A proline, perched at the head of a helix just after a loop of serines, is the most distinctive residue in this site on a YlbF family regulator from Clostridiaceae. From there the site extends across neighbouring helices, mixing aromatic and aliphatic side chains with amides and charges. The binder is a helical miniprotein of 69 residues. All structures and effects on binding are a prediction model's estimates, presumably sensible but not measured.

Target sequence: MSIGRQVVQQIINTREFMELKDAQRNLNNYPKIKQEVEVFQKKQNEIMSKSSSPQEAEQKLRSLTNEFRNLSQYPEVQKMIKAGERFNKMMQNIYKEINEGLASYLKG

Starting binder: DDDDDEEERELLERAARYIGWYEMILERVEARAKKDGNPDRYRGFRELLKYAGTFSLLAAVEVILEILQ

A model of the two together, with the target as the first chain:
Amino acid sequence: MSIGRQVVQQIINTREFMELKDAQRNLNNYPKIKQEVEVFQKKQNEIMSKSSSPQEAEQKLRSLTNEFRNLSQYPEVQKMIKAGERFNKMMQNIYKEINEGLASYLKG
Amino acid sequence: DDDDDEEERELLERAARYIGWYEMILERVEARAKKDGNPDRYRGFRELLKYAGTFSLLAAVEVILEILQ
Repeated sequence: MSIGRQVVQQIINTREFMELKDAQRNLNNYPKIKQEVEVFQKKQNEIMSKSSSPQEAEQKLRSLTNEFRNLSQYPEVQKMIKAGERFNKMMQNIYKEINEGLASYLKG
Repeated sequence: DDDDDEEERELLERAARYIGWYEMILERVEARAKKDGNPDRYRGFRELLKYAGTFSLLAAVEVILEILQ
């Protein structure tokens, strides 16, 4: 089993991941909102994959988020944003612990 | 197969790069809001950007989960 798969196995067992998945499943009860979210996700992925730098991505993301600014006003999306923030904070803590551990061995 | 391991590694590396990009963009936007003396400036953009960053990471995790099945 690769290290990446081991990391995924640990992530899927967290409360943060389960709460995010629950928020995603809740969108199934709101098909029009779910469709808007899916269009936003597709366009966001296109911007990230086609951009050469974070500065280029930022410019395009500003236009995208302005086009979809009503998305954050739906309570169902707000629930996903909150669950996503908790999941992202967990992932940032994991990255921080890894970086600090590696730095101690690399003596940078 | 070795191709599956390489594909998985590339997916994880791409997700890590995008998370780094989202963090850099958020730091710049927050610094601009502070410089403008208005911490609420760009709030909608900042919220949706955090949300978009989470989706990039979640999409990578879900693809890897499908491979594990």

Each design alters the reference, meaning the best binder so far, which at first is the starting one.

The first design combines I25A, F45W and I67Y. The binder's Ile25 lies against target Pro54, Ala57 and Glu58, its Phe45 against Leu61, Arg62 and Thr65, and its Ile67 grazes Arg5. Predicted binding is weaker, and the model finds no reliable placement. Shrinking Ile25 may remove useful packing, but the three effects cannot be separated.

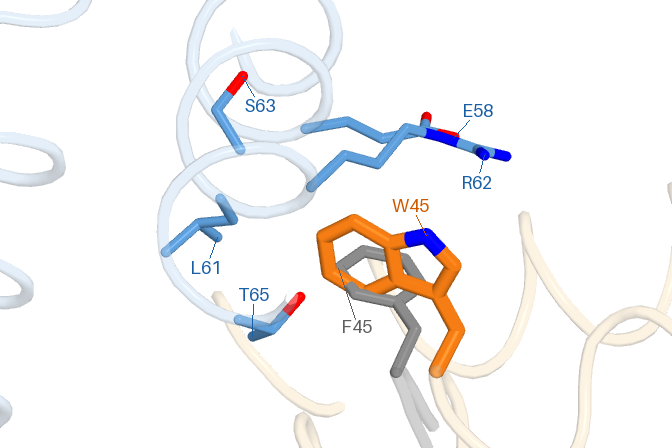
F45W is overlaid on the reference pose near target Leu61, Arg62 and Thr65, with the old side chain gray, the new one orange and target residues blue. These views use one predicted model apiece and draw its polar contacts as dashes; a bond that most other predictions lack is treated as absent in the text.

E8W and W21F both alter the binder's first helix. Its Glu8 forms a salt bridge with target Arg5 and a hydrogen bond with Ser2, while its Trp21 covers Met48, the serine loop, Pro54 and Ala57. The pair is inferior by the computed score, with an uncertain pose. Losing the acid's polar bonds is one possible cause.

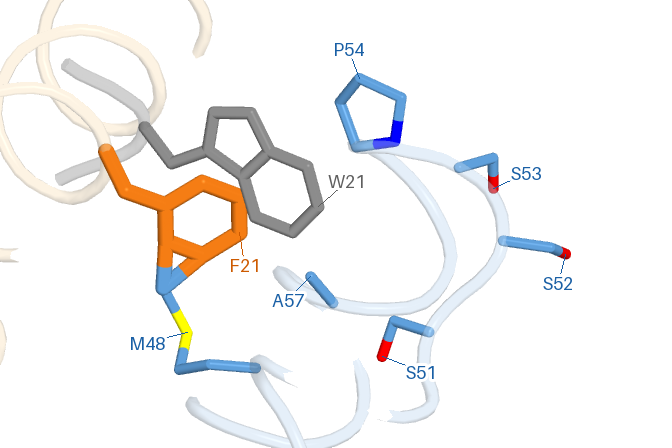
W21F is shown with target Met48, Ser51 to Ser53, Pro54 and Ala57.

L57F places a ring on the binder's second helix, where leucine touches target Phe87 and Met91. Predicted binding is about the same, so the leucine stays. The ring keeps Met91 and exchanges Phe87 for Asn88, and two hydrogen bonds elsewhere disappear. The added bulk seems to be accommodated without benefit.

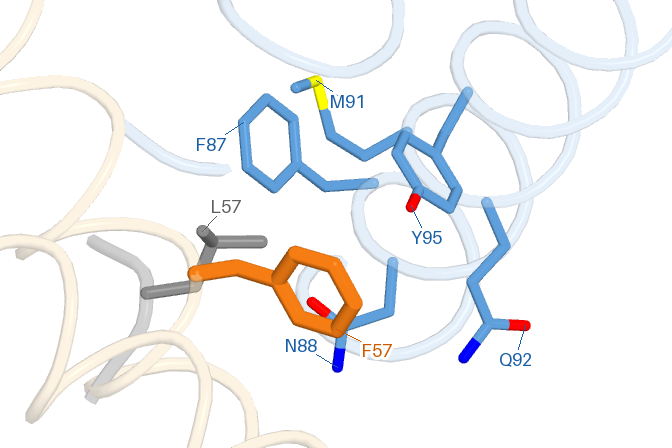
L57F is shown with target Phe87, Asn88 and Met91.

I64F enlarges a binder residue that rests on target Val8. The computed score is essentially level, and the reference stands. Phenylalanine meets the same valine and finds no further partner, which probably explains the indifference.

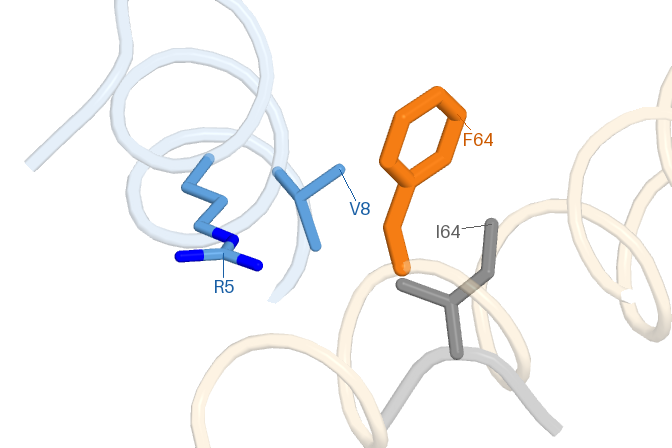
I64F is shown with target Arg5 and Val8.

W21Y, L48I and T54S come together. The binder's Trp21 covers the target's serine loop, its Leu48 touches Thr65 and Ser72, and its Thr54 meets Leu20 and hydrogen-bonds to the Gly84 backbone. Binding is predicted to be weaker, and no dependable pose emerges. Each change is conservative, yet their combined alteration of shape may disturb the fit.

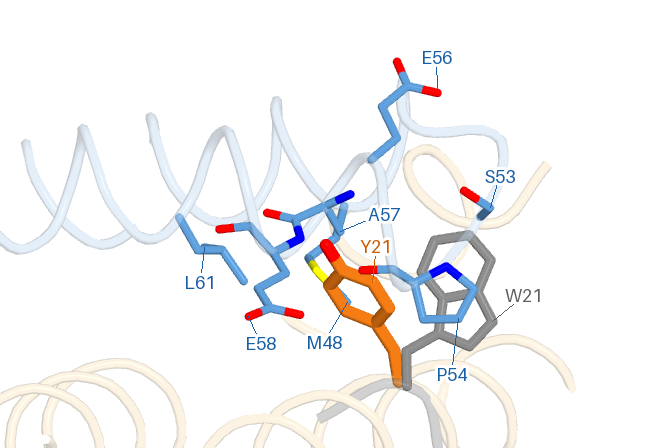
W21Y is overlaid on the reference pose near target Met48, Pro54 and Ala57.

Another design joins Y22W, F55N and L58R. The binder's Tyr22 hydrogen-bonds to target Gln44 and lies on Met48 and Leu61; its Phe55 touches Gln41 and Met80, and its Leu58 touches Phe17 and Leu20. By the computed score this design is inferior, and its position is unresolved. An amide and a charge plausibly suit these oily surfaces poorly, though the larger ring could also contribute.

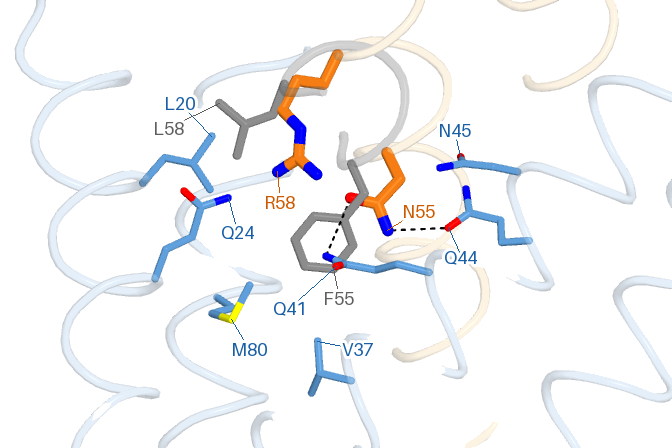
F55N and L58R are shown with target Leu20, Gln24, Gln41 and Met80.

L57V shortens the binder's leucine beside target Phe87 and Met91. Predicted binding hardly moves, and the change is not retained. Valine reaches both partners, although a little packing is lost elsewhere. Since phenylalanine is also tolerated, this position appears to accept hydrophobic groups of quite different sizes.

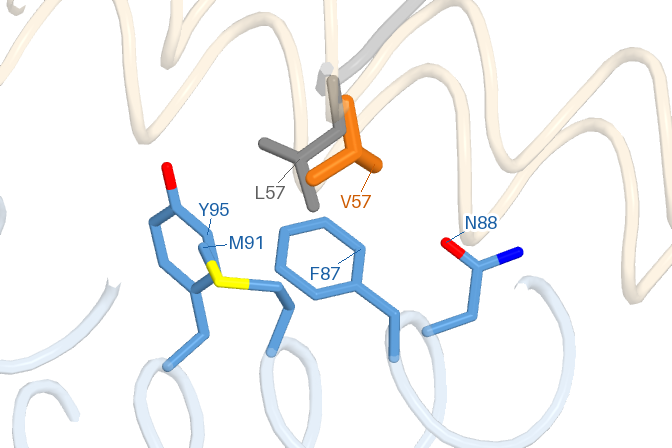
L57V is shown with target Phe87 and Met91.

F45E substitutes an acid for the binder's ring against target Leu61, Arg62 and Thr65. Predicted binding is stronger, and this design becomes the reference. Glutamate forms a salt bridge with Arg62. The binder's Leu48 also settles against target Phe40, Leu64 and Phe68, while its Tyr22 lets go of Gln44. The gain may therefore come from charge pairing, from the shifted packing, or from both.

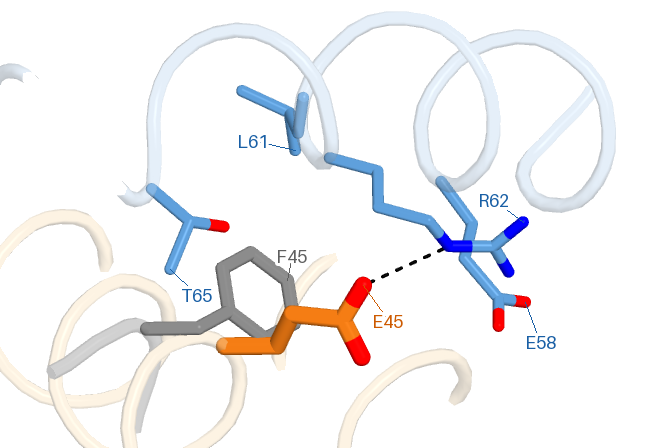
F45E is shown with target Glu58, Leu61, Arg62 and Thr65.

L48E brings an acid to the binder position now in contact with target Phe40, Leu64 and Phe68. Predicted binding is far weaker, with no trustworthy pose. A carboxylate pressed into this nonpolar cluster would give up its water without gaining a positive partner, the likely source of the penalty.

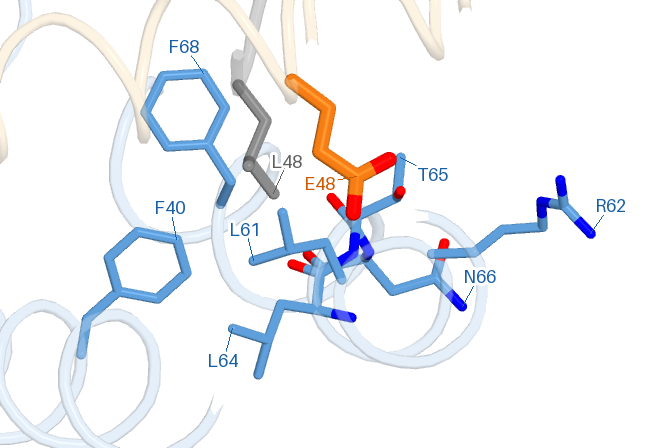
L48E is overlaid on the reference pose near target Phe40, Leu64 and Phe68.

With L58Y, a phenol replaces the binder's leucine on target Phe17 and Leu20. The result is inferior by the computed score. Tyrosine keeps both partners and extends to Lys21 and Gln24, but the binder's Glu45 loses its hold on target Arg62. The bigger group may shift the helix at the expense of that distant salt bridge.

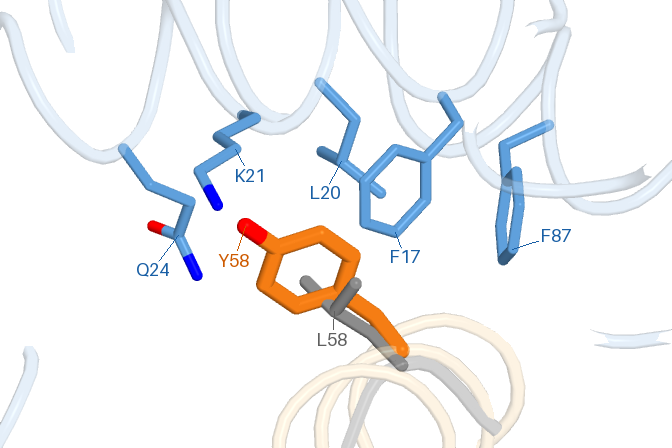
L58Y is shown with target Phe17, Leu20, Lys21 and Gln24.

Y51T, A52Y and T54Y redistribute bulk along the second helix. The binder's Tyr51 sits among target Phe40, Phe68, Met80 and Ile81 and hydrogen-bonds to Gln41; its Ala52 faces Gln44, and its Thr54 faces Gly84. Modelled binding is much weaker, and the binder cannot be placed with confidence. The design probably vacates a hydrophobic pocket while crowding spots where the helices approach closely.

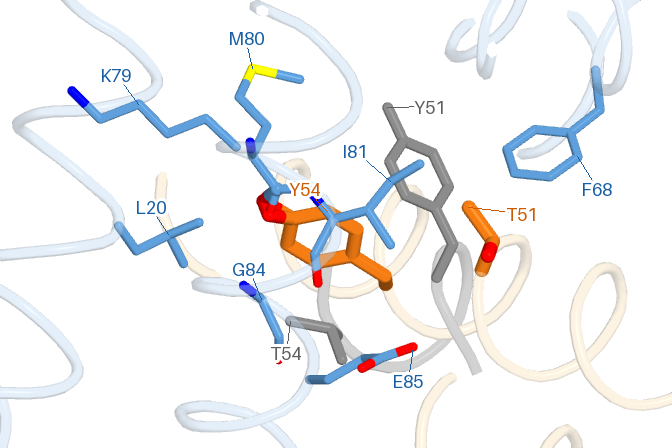
Y51T and T54Y are shown with target Phe68, Met80, Ile81 and Gly84.

L58A trims the binder's side chain on target Phe17 and Leu20 to a methyl group. Predicted binding is weaker, and the pose becomes doubtful. Alanine is presumably too short to cover the patch. Taken with the tyrosine result, this suggests a preference for intermediate size.

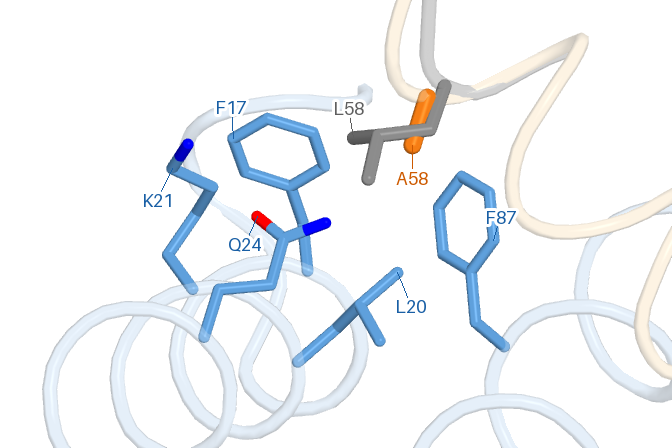
L58A is shown with target Phe17 and Leu20.

L48Y puts an aromatic group where the binder's leucine meets target Phe40, Leu64 and Phe68. The computed score rates it inferior. Tyrosine retains these contacts and adds Leu61, but the salt bridge from binder Glu45 to target Arg62 is lost, as is the hydrogen bond from binder Tyr51 to target Gln41. The cluster seems to take a compact nonpolar group best.

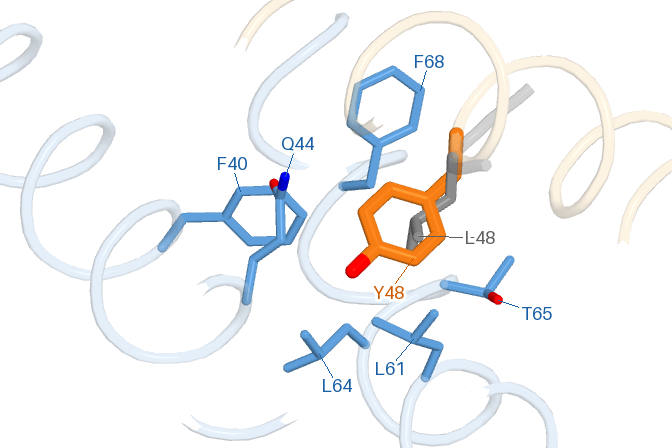
L48Y is shown with target Phe40, Leu61, Leu64 and Phe68.

I25K introduces a positive charge where the binder's isoleucine lies on target Pro54, Ala57 and Glu58. Binding is expected to be far weaker, and no convincing pose remains. Despite the nearby glutamate, the position apparently needs branched hydrocarbon against the proline and alanine, a reading that also fits the earlier design containing I25A.

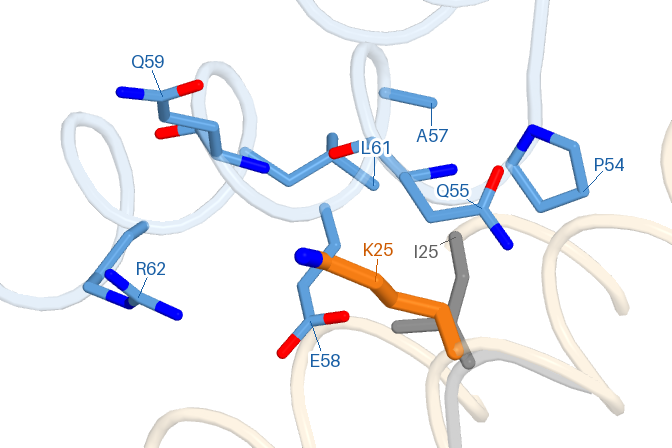
I25K is overlaid on the reference pose near target Pro54, Ala57 and Glu58.

M24L, R28F and E62Q form the next design. The binder's Met24 touches target Pro54, its Arg28 touches Gln55 and pairs with Glu58, and its Glu62 pairs with Lys21. The design is far inferior by the computed score and has no secure placement. Removing salt bridges at both ends of the interface is a likely reason, although no change is tested alone.

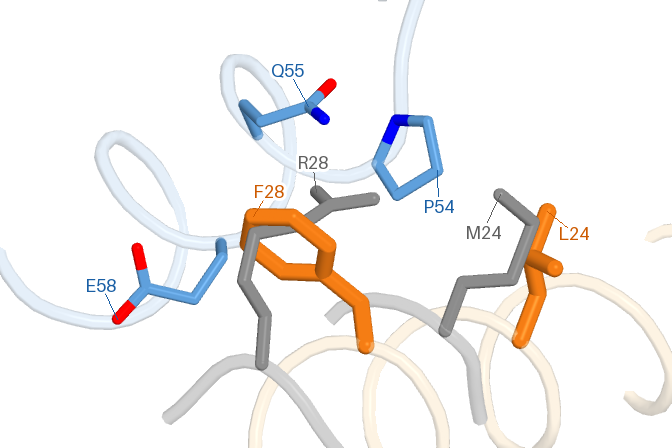
R28F and M24L are shown with target Pro54, Gln55 and Glu58.

E45W and G53L both add hydrophobic bulk. The binder's Glu45 pairs with target Arg62, whereas its Gly53 has no consistent partner. Predicted binding is far stronger, and the pair passes into the reference. Tryptophan spreads over target Glu58, Leu61 and Arg62, leucine brushes Asn88, and the backbone of binder Lys50 gains a hydrogen bond to that asparagine. The broad indole may outweigh the lost salt bridge, and leucine may steady the helix, which glycine tends to loosen; their shares are unknown. Tryptophan also occupies this position in the first design, suggesting that its companion changes cause the loss there.

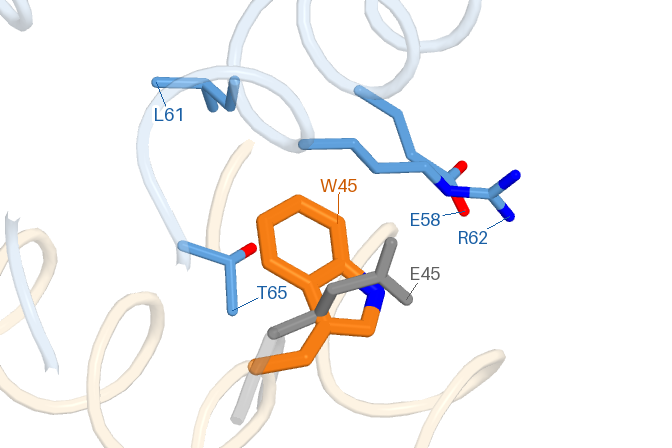
E45W is shown with target Glu58, Leu61, Arg62 and Thr65.

W21F, Y51F and T54A each make a side chain smaller and less polar. The binder's Trp21 covers the target's serine loop and its flanks, its Tyr51 occupies the pocket by Met80 and hydrogen-bonds to Gln41, and its Thr54 touches Leu20 and hydrogen-bonds to Gly84 and Asn88. This design is superior by the computed score and becomes the reference. Binder Phe21 keeps target Met48, Ser52, Ser53 and Pro54; binder Phe51 meets Gln41, Phe68, Met80 and Ile81; and binder Ala54 rests on Gly84, bonding to Asn88 through its backbone. Elsewhere the binder's Arg17 bonds to the target's Ser51 backbone, its Glu47 reaches Phe68 and its Phe55 reaches Leu20. The trimmed surface may seat more closely, though no single change can be credited. The result also casts suspicion on E8W in the earlier pairing with W21F.

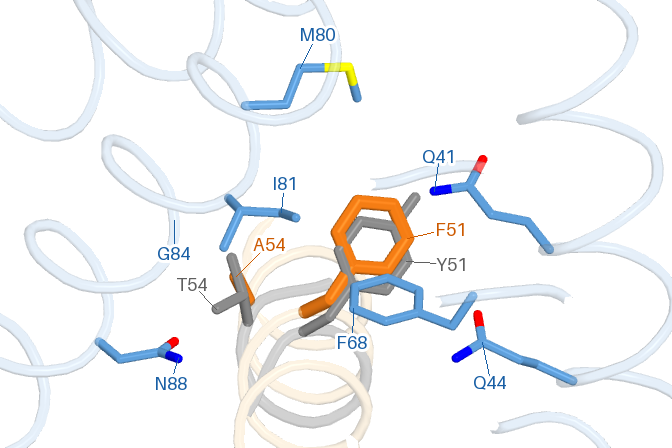
Y51F and T54A are shown with target Gln41, Phe68, Met80, Ile81, Gly84 and Asn88.

This last design is the best overall. It differs from the start by W21F, F45W, Y51F, G53L and T54A, and its predicted binding is far stronger, with a confidently modelled interface.

Final binder: DDDDDEEERELLERAARYIGFYEMILERVEARAKKDGNPDRYRGWRELLKFALAFSLLAAVEVILEILQ

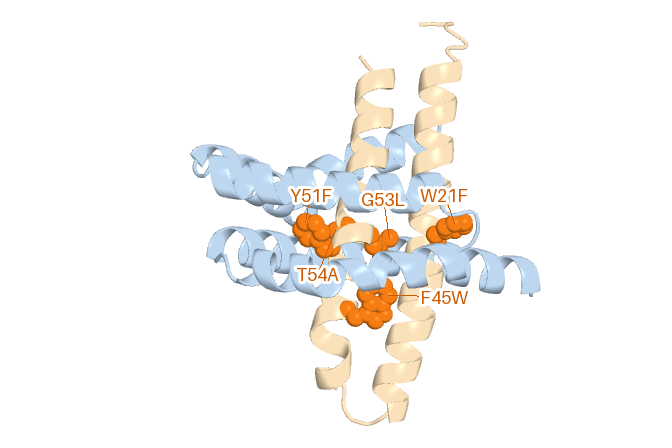
The whole complex shows the target in pale blue and the binder in pale orange, with side chains that differ from the start as orange spheres.

For this target, the predictions favor a nonpolar strip fitted closely in size. The clearest preferences are isoleucine at binder position 25, against target Pro54 and Ala57; leucine at 48, against Phe40, Leu64 and Phe68; and leucine at 58, against Phe17 and Leu20. Evidence from combined changes supports aromatic rings at binder positions 21, 45 and 51, facing the target's serine loop, Leu61 and Arg62, and the Met80 pocket respectively. It also supports leucine at binder position 53, a small residue at 54 opposite target Gly84, and keeping the salt bridges to target Glu58 and Lys21. Binder positions 57 and 64 tolerate the other hydrophobic groups tried, without predicted gain. The changes to avoid are lysine at binder position 25, an acid or tyrosine at 48, and either alanine or tyrosine at 58.